A loop glutamate stands out in this site on the FAD assembly factor SdhE from Bacillota, where the starting nanobody meets it with both CDR1 and CDR3. Nearby lie a proline, an isoleucine and a helix bearing basic and hydrophobic side chains.

Target: MNQENTSFEKQKKLIARRNALKLFFVRFPDEDPIFLENLSTKQYEELFDLLLLGKNLEEIKKAILDIA

Starting nanobody: EVQLLESGGGLVQPGGSLRLSCAASGFTLEDYTMYWVRQAPGKGPEWVSTIFDGDGLTYYADSVKGRFTISRDNSKNTLYLQMNSLRAEDTAVYYCAKGDGGATSIADLYRGQGTLVTVSS

Predicted starting complex, target first:
């Protein structure tokens, strides 16, 4: 297993998470983050896109949870 | 065996401060997202604060933002909640809770026995 690829993938996930959570709490400051705890990089990136599109919380939860 | 032991609760006047501690054993605290959750008498569990695994990003419910601070000391495997400017509505049993990536409700997280905070004149 290439350790550089593993470190790169971990860093990519942390960046995607940070970006998505920052925007999430701007829009929904009183929501607990339980459903956002351990998403994949793709799910965090999708979350970010859904937030930018102005989707409401129920639509976001459905889309993110249905990916699994 | 995973254990969480909350402490530091007590009786305090409005405007006062308390620091809660949560000693974790059986797992490395910084590897998991950690939560403070409180439950007032007759109410369901309420999310208070979160510190994410790894980089330690923190988030707070609006009702406590600016008054409470979540932190951790990884060398002691201990989570903290500094509570300032306490109000009567902060009266509750406070629990630290461990994320596991599978829960869909804060009520379902593993948590300790809790520590009682009473804010009363």
């Amino acid at each position: 297993m290439n350790q550089e690829n593993t470190s790169f993938e971990k860093q990519k996930k942390l960046i995607a998470r940070r970006n998505a959570l920052k925007l999430f709490f701007v829009r929904f400051p009183d929501e607990d983050p339980i459903f956002l705890e351990n998403l994949s990089t793709k799910q965090y990136e999708e979350l970010f896109d859904l937030l930018l599109l102005g989707k409401n919380l129920e639509e976001i939860k459905k889309a993110i949870l249905d990916i699994a | 065996e995973v254990q969480l032991l909350e402490s530091g609760g007590g009786l305090v006047q409005p405007g006062g401060s308390l620091r809660l501690s949560c000693a974790a054993s059986g797992f490395t605290l910084e590897d998991y997202t950690m939560y403070w959750v409180r439950q007032a008498p007759g109410k369901g569990p309420e999310w208070v604060s979160t510190i994410f695994d790894g980089d330690g990003l923190t988030y707070y419910a609006d009702s406590v933002k600016g008054r409470f601070t979540i932190s951790r000391d990884n060398s002691k495997n201990t989570l903290y909640l500094q509570m300032n400017s306490l109000r009567a509505e902060d009266t509750a049993v406070y629990y630290c809770a461990k994320g596991d990536g599978g829960a869909t409700s804060i009520a379902d997280l593993y948590r300790g026995q809790g520590t009682l905070v009473t804010v009363s004149s």

All structures and effects on binding described here are computed predictions, not measurements. Numbering is sequential along each chain and follows no antibody scheme. Substitutions are always in the binder, and each mutant is made from and compared with the reference, the best design so far.

## Mutant 1

Y to F at position 32 removes a hydroxyl from a CDR1 residue with no stable target contact. The substitution is predicted to be neutral and is not kept. F32 also stays clear of the target, which probably explains the indifference.

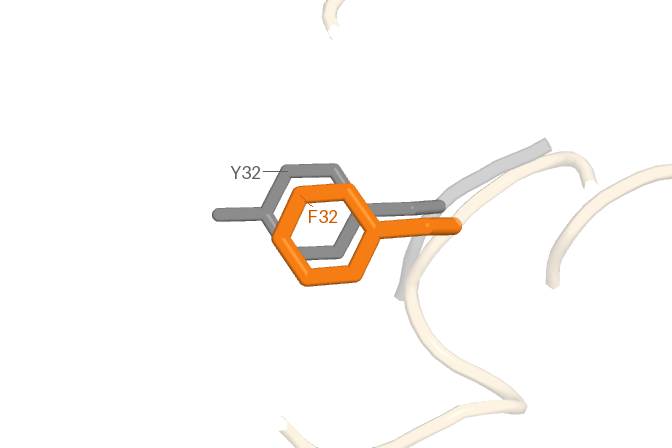
Y to F at position 32, with the old side chain gray and the new one orange; target residues, blue in other close-ups, are too distant to appear. In every panel, a dashed line is a polar contact in that particular model; the text goes by what most predictions agree on, which may be fewer bonds.

## Mutant 2

F to D at position 52 accompanies D to Y at position 55. In CDR2, F52 rests against target R17, L21 and P33, while D55 forms salt bridges with target R17 and R18. The pair is predicted to be strongly deleterious and is dropped. No reliable binding mode emerges, plausibly because a hydrophobic contact and a charge pairing disappear together.

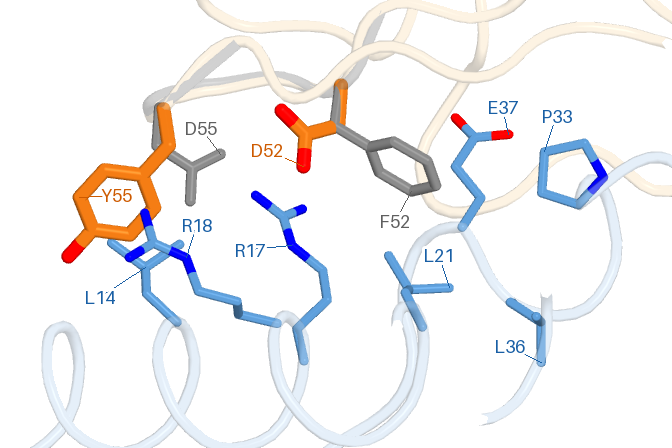
F to D at position 52 and D to Y at position 55, overlaid on the reference pose near target R17, R18, L21 and P33.

## Mutant 3

G to H at position 99 adds a ring where CDR3 only grazes target E37. The predicted effect is deleterious, so glycine stays. The complex is too uncertain to assign contacts, but histidine may be too bulky for this space.

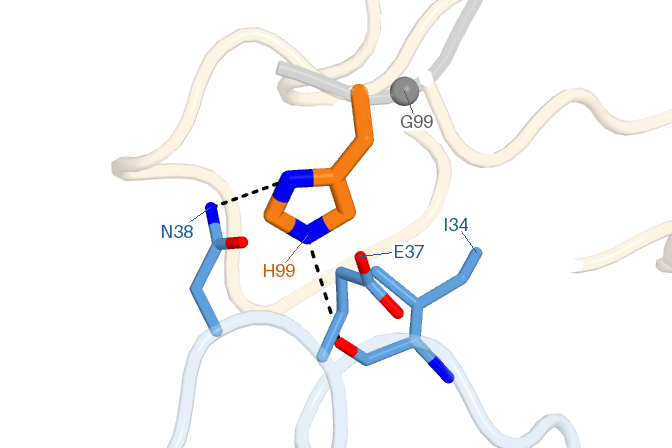
G to H at position 99, with target I34, E37 and N38.

## Mutant 4

This mutant combines F to M at position 52 with D to G at position 53. F52 contacts target R17, L21 and P33, and D53 holds the same arginine through a salt bridge and a backbone hydrogen bond. Predicted to be deleterious, the pair is discarded. Its placement is uncertain, and losing the flat ring, the charge or both could be responsible.

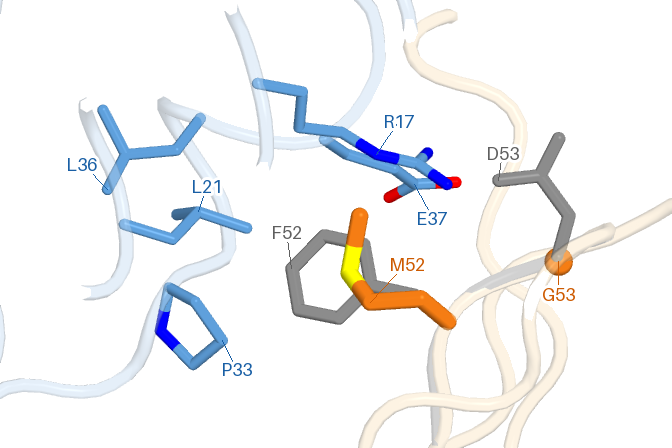
F to M at position 52 and D to G at position 53, overlaid on the reference pose near target R17, L21 and P33.

## Mutant 5

S to A at position 105 alters a CDR3 residue that brushes target I34. The prediction is neutral, and the reference stands. A105 is equally peripheral, suggesting that the hydroxyl contributes little. Binder Y35 loses its contact with target I34 at no evident cost.

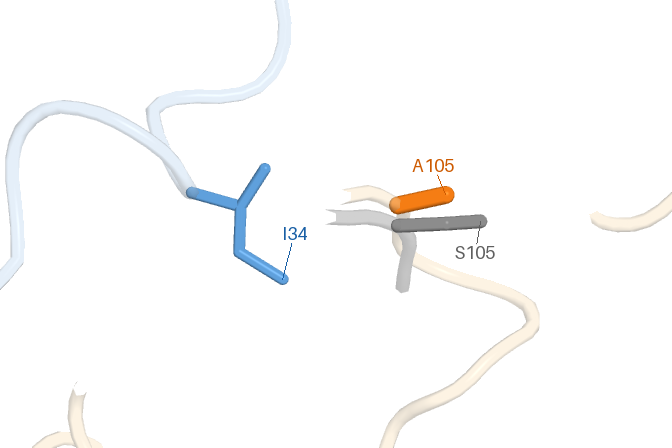
S to A at position 105, beside target I34.

## Mutant 6

T to I at position 58 comes with G to N at position 99. T58 has no persistent target contact, and G99 just reaches target E37. Together they are predicted to be beneficial, and both enter the reference.

I58 remains off the interface, whereas N99 lies against target E37 and hydrogen bonds to it. Binder D100 loses its backbone hydrogen bond to that glutamate, and A103 its packing against target I34. A compact amide that donates a hydrogen bond may suit this spot better than histidine, although the effect of N99 cannot be separated from that of I58.

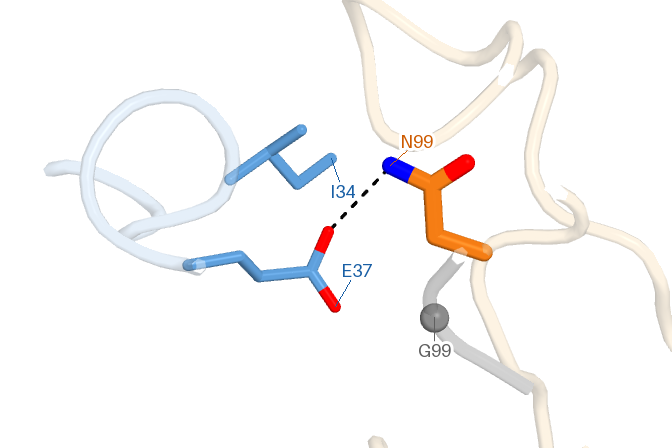
G to N at position 99, with target I34 and E37.

## Mutant 7

Y to I at position 59 replaces a CDR2 ring lying on target L21 and F25. This is predicted to be neutral, so tyrosine is retained. I59 touches target F25 and P33, and binder L57 picks up target L21, while binder W47 and D62 lose contacts with target D30. Redistributed hydrophobic packing seems to compensate for the ring.

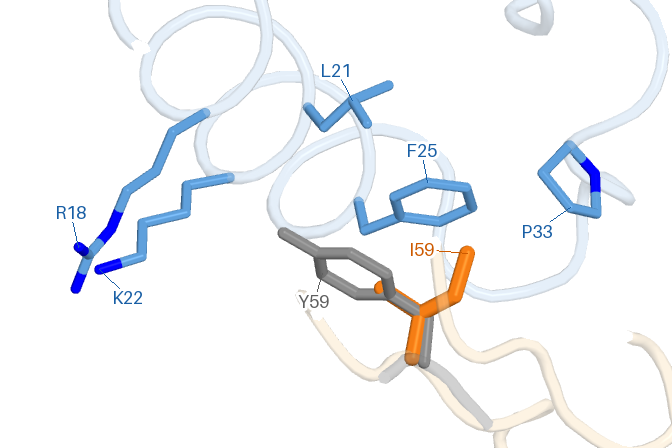
Y to I at position 59, with target L21, F25 and P33.

## Mutant 8

T to E at position 33 is paired with L to F at position 109. T33 sits against target E37, and L109 against target I34. A strongly deleterious effect is predicted, and neither is kept. The binder cannot be placed reliably. Repulsion between the new carboxylate and target E37 is a likely cause, though the larger F109 could also crowd the interface.

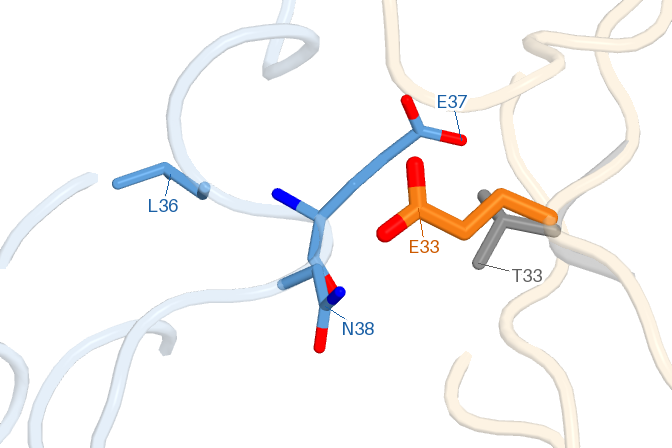
T to E at position 33, overlaid on the reference pose near target L36, E37 and N38.

## Mutant 9

I to V at position 106 and L to I at position 109 alter two aliphatic CDR3 residues. Both touch target I34, and I106 also meets target D32. Though chemically conservative, the pair is predicted to be strongly deleterious and is rejected. No dependable pose results. Packing here may require a precise side-chain length or branching pattern.

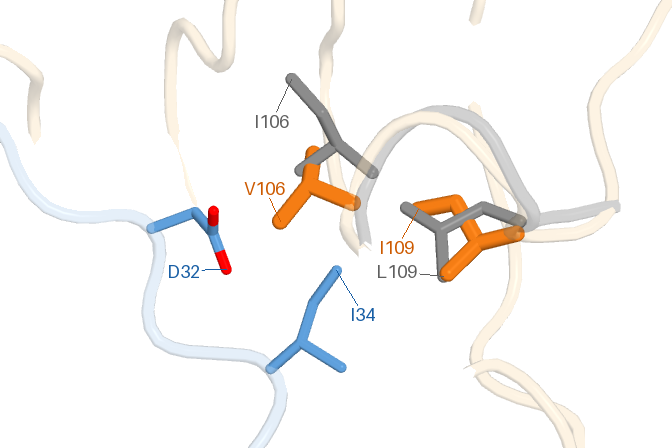
I to V at position 106 and L to I at position 109, overlaid on the reference pose near target D32 and I34.

## Mutant 10

Y to W at position 35 changes a CDR1 residue that contacts target P33, I34 and E37 and hydrogen bonds to the last. The substitution is predicted to be strongly beneficial and joins the reference.

W35 covers the same residues without the hydrogen bond. Binder W47 loses contact with target D30, and binder T50 with target P33. The contacts alone do not explain the gain, but the broader indole may fill the space against this loop more completely.

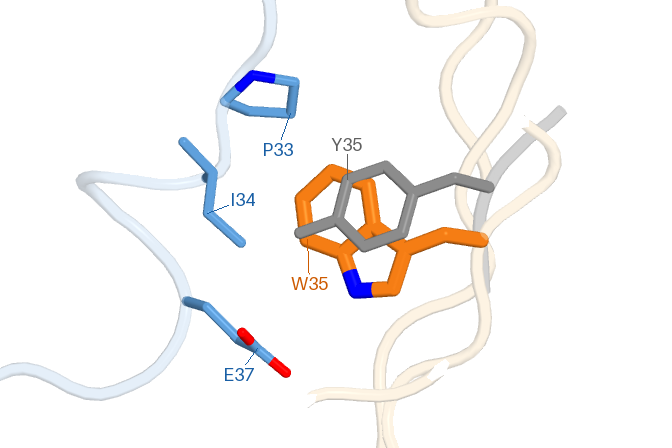
Y to W at position 35, with target P33, I34 and E37.

## Mutant 11

D to W at position 53 is combined with T to E at position 104. D53 makes a salt bridge and a backbone hydrogen bond with target R17, while T104 skims target I34. The mutant is predicted to be beneficial and becomes the reference.

W53 gives up the salt bridge but keeps the backbone bond, spreads across target K10, K13, L14 and R17, and hydrogen bonds to the backbone of target E37. Binder F52 now reaches that glutamate too, while E104 stays marginal. Lysine and arginine have long nonpolar stems that can support an indole, making W53 the likelier contributor, though it is not tested alone.

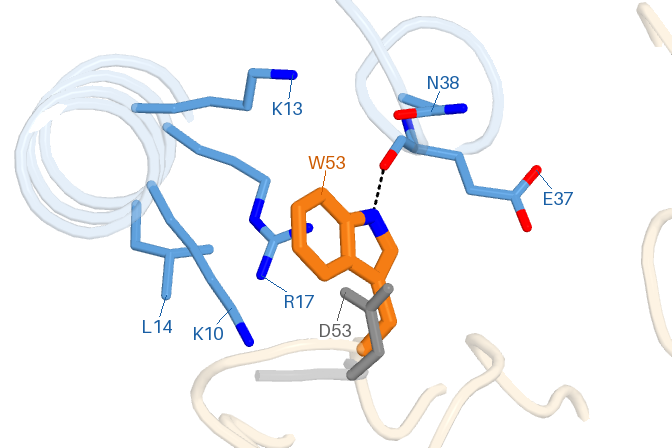
D to W at position 53, with target K10, K13, L14, R17 and E37.

## Mutant 12

T to V at position 33 accompanies Y to N at position 59. T33 contacts target E37, and Y59 covers target L21 and F25. The prediction is strongly deleterious, leaving the reference unchanged.

V33 still meets target E37, but N59 retains only target F25. Binder F52 and W53 lose their contacts with target E37, while binder T50, L57 and D62 gain packing elsewhere. A small polar amide may serve the hydrophobic patch less well than tyrosine or isoleucine, or valine may disturb the glutamate's surroundings.

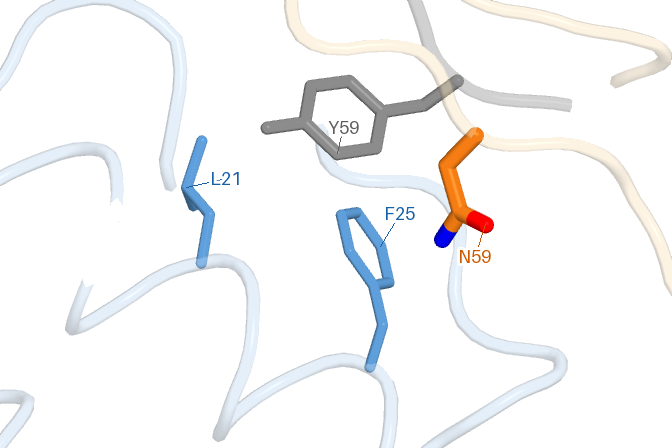
Y to N at position 59, with target L21 and F25.

## Mutant 13

A to R at position 103 and E to F at position 104 affect residues in glancing contact with target I34. The combination is predicted to be neutral and is not adopted. R103 remains peripheral, while F104 reaches target F35 and L65. Extra contact at this edge apparently brings no net advantage.

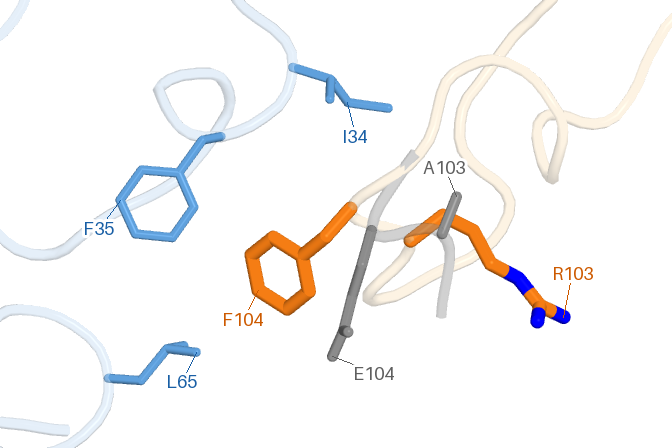
A to R at position 103 and E to F at position 104, with target I34, F35 and L65.

## Mutant 14

G to S at position 54 comes with D to L at position 55. G54 lightly touches target K10 and L14, and D55 pairs with target R17. This mutant is predicted to be strongly deleterious and is set aside. Its binding mode is unresolved. With D53 already replaced, it removes the remaining salt bridge to the arginine, and serine may also strain a turn suited to glycine.

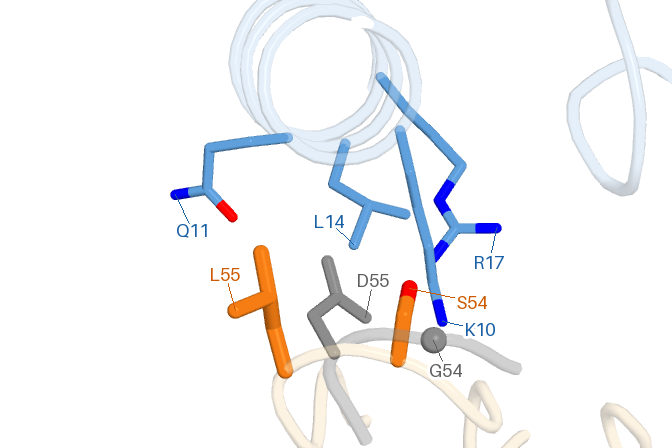
G to S at position 54 and D to L at position 55, overlaid on the reference pose near target K10, L14 and R17.

## Mutant 15

F to Y at position 52 is joined by S to R at position 105. F52 nestles among target R17, L21, P33 and E37, whereas S105 hardly reaches target I34. The predicted effect is strongly deleterious, so both are discarded.

Y52 keeps only target R17 and L21. Binder W53 loses its hydrogen bond to the backbone of target E37, although binder W35 gains one to that residue. Because R105 stays peripheral, a poorly accommodated hydroxyl at position 52 is the more plausible cause, but this is unproven.

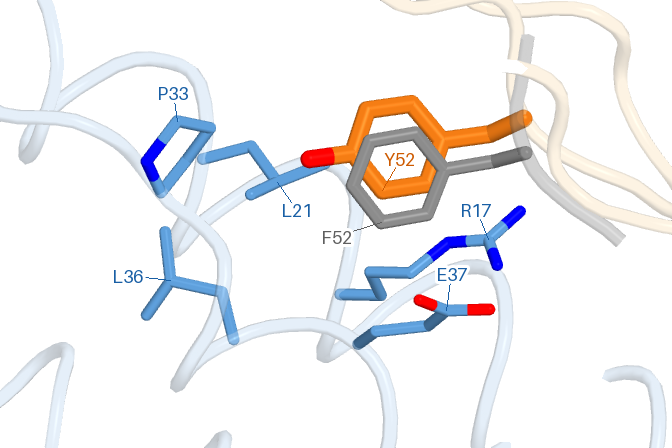
F to Y at position 52, with target R17, L21, P33 and E37.

## Mutant 16

W to V at position 35 shrinks the side chain facing target P33, I34 and E37. It is predicted to be strongly deleterious, and tryptophan remains. No trustworthy pose is found. Valine is probably too short to cover a surface that both aromatic residues reach.

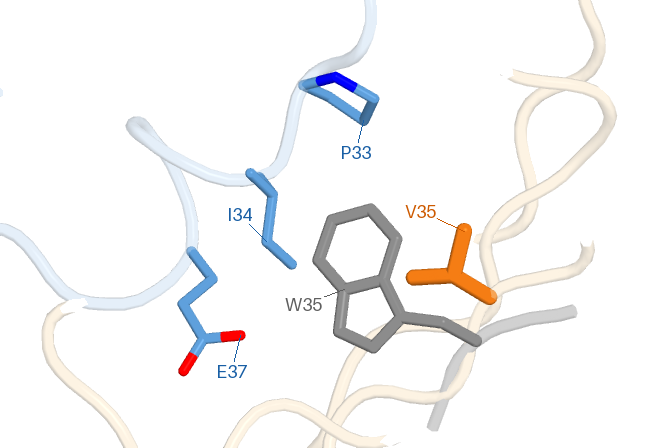
W to V at position 35, with target P33, I34 and E37.

## Mutant 17

A to W at position 103 and I to Y at position 106 enlarge two CDR3 residues. A103 grazes target I34, and I106 leans on target D32. The pair is predicted to be strongly deleterious and is not carried forward.

W103 reaches target L39, I64 and L65, Y106 still meets target D32, and binder D62 gains contact with target D30. These contacts do not readily explain the result, though the bulky rings might distort CDR3.

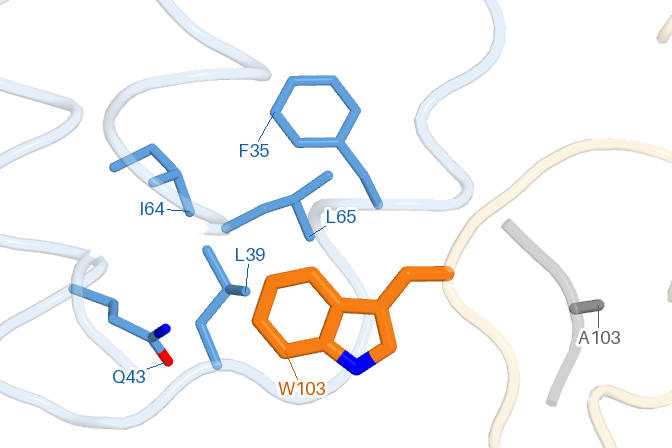
A to W at position 103, with the reference binder overlaid on the new pose near target L39, I64 and L65.

## The resulting design

The best design is mutant 11, predicted to bind far better than the start. It carries Y to W at position 35, D to W at position 53, T to I at position 58, G to N at position 99 and T to E at position 104.

Final nanobody: EVQLLESGGGLVQPGGSLRLSCAASGFTLEDYTMWWVRQAPGKGPEWVSTIFWGDGLIYYADSVKGRFTISRDNSKNTLYLQMNSLRAEDTAVYYCAKNDGGAESIADLYRGQGTLVTVSS

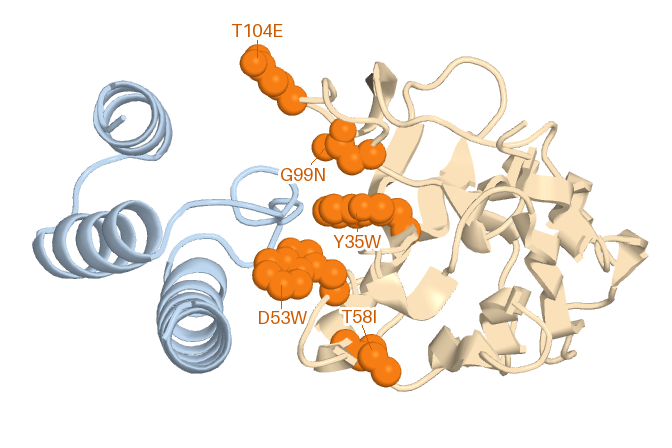
The final complex, with the target pale blue, the binder pale orange and side chains that differ from the start as orange spheres.

The predictions favor a large aromatic at binder position 35 against target P33, I34 and E37, the only gain traced to a single substitution. Along the target helix, they favor phenylalanine at 52, tryptophan at 53, and glycine followed by aspartate at 54 and 55, preserving a salt bridge to target R17. Position 59 appears to need a hydrophobic side chain near target F25, which framework W47 also contacts. Small, uncharged polar residues, T33 and N99, suit target E37, while aliphatic I106 and L109 suit target D32 and I34. Most of these preferences are inferred from paired substitutions.

The predictions argue against a small residue at 35 or histidine at 99 and, less directly, against replacing F52, removing the charge at 55, placing an acid at 33 or reshaping 106 and 109. Mutants that extend aromatic rings from 103 or 104 touch more of the target without any predicted benefit.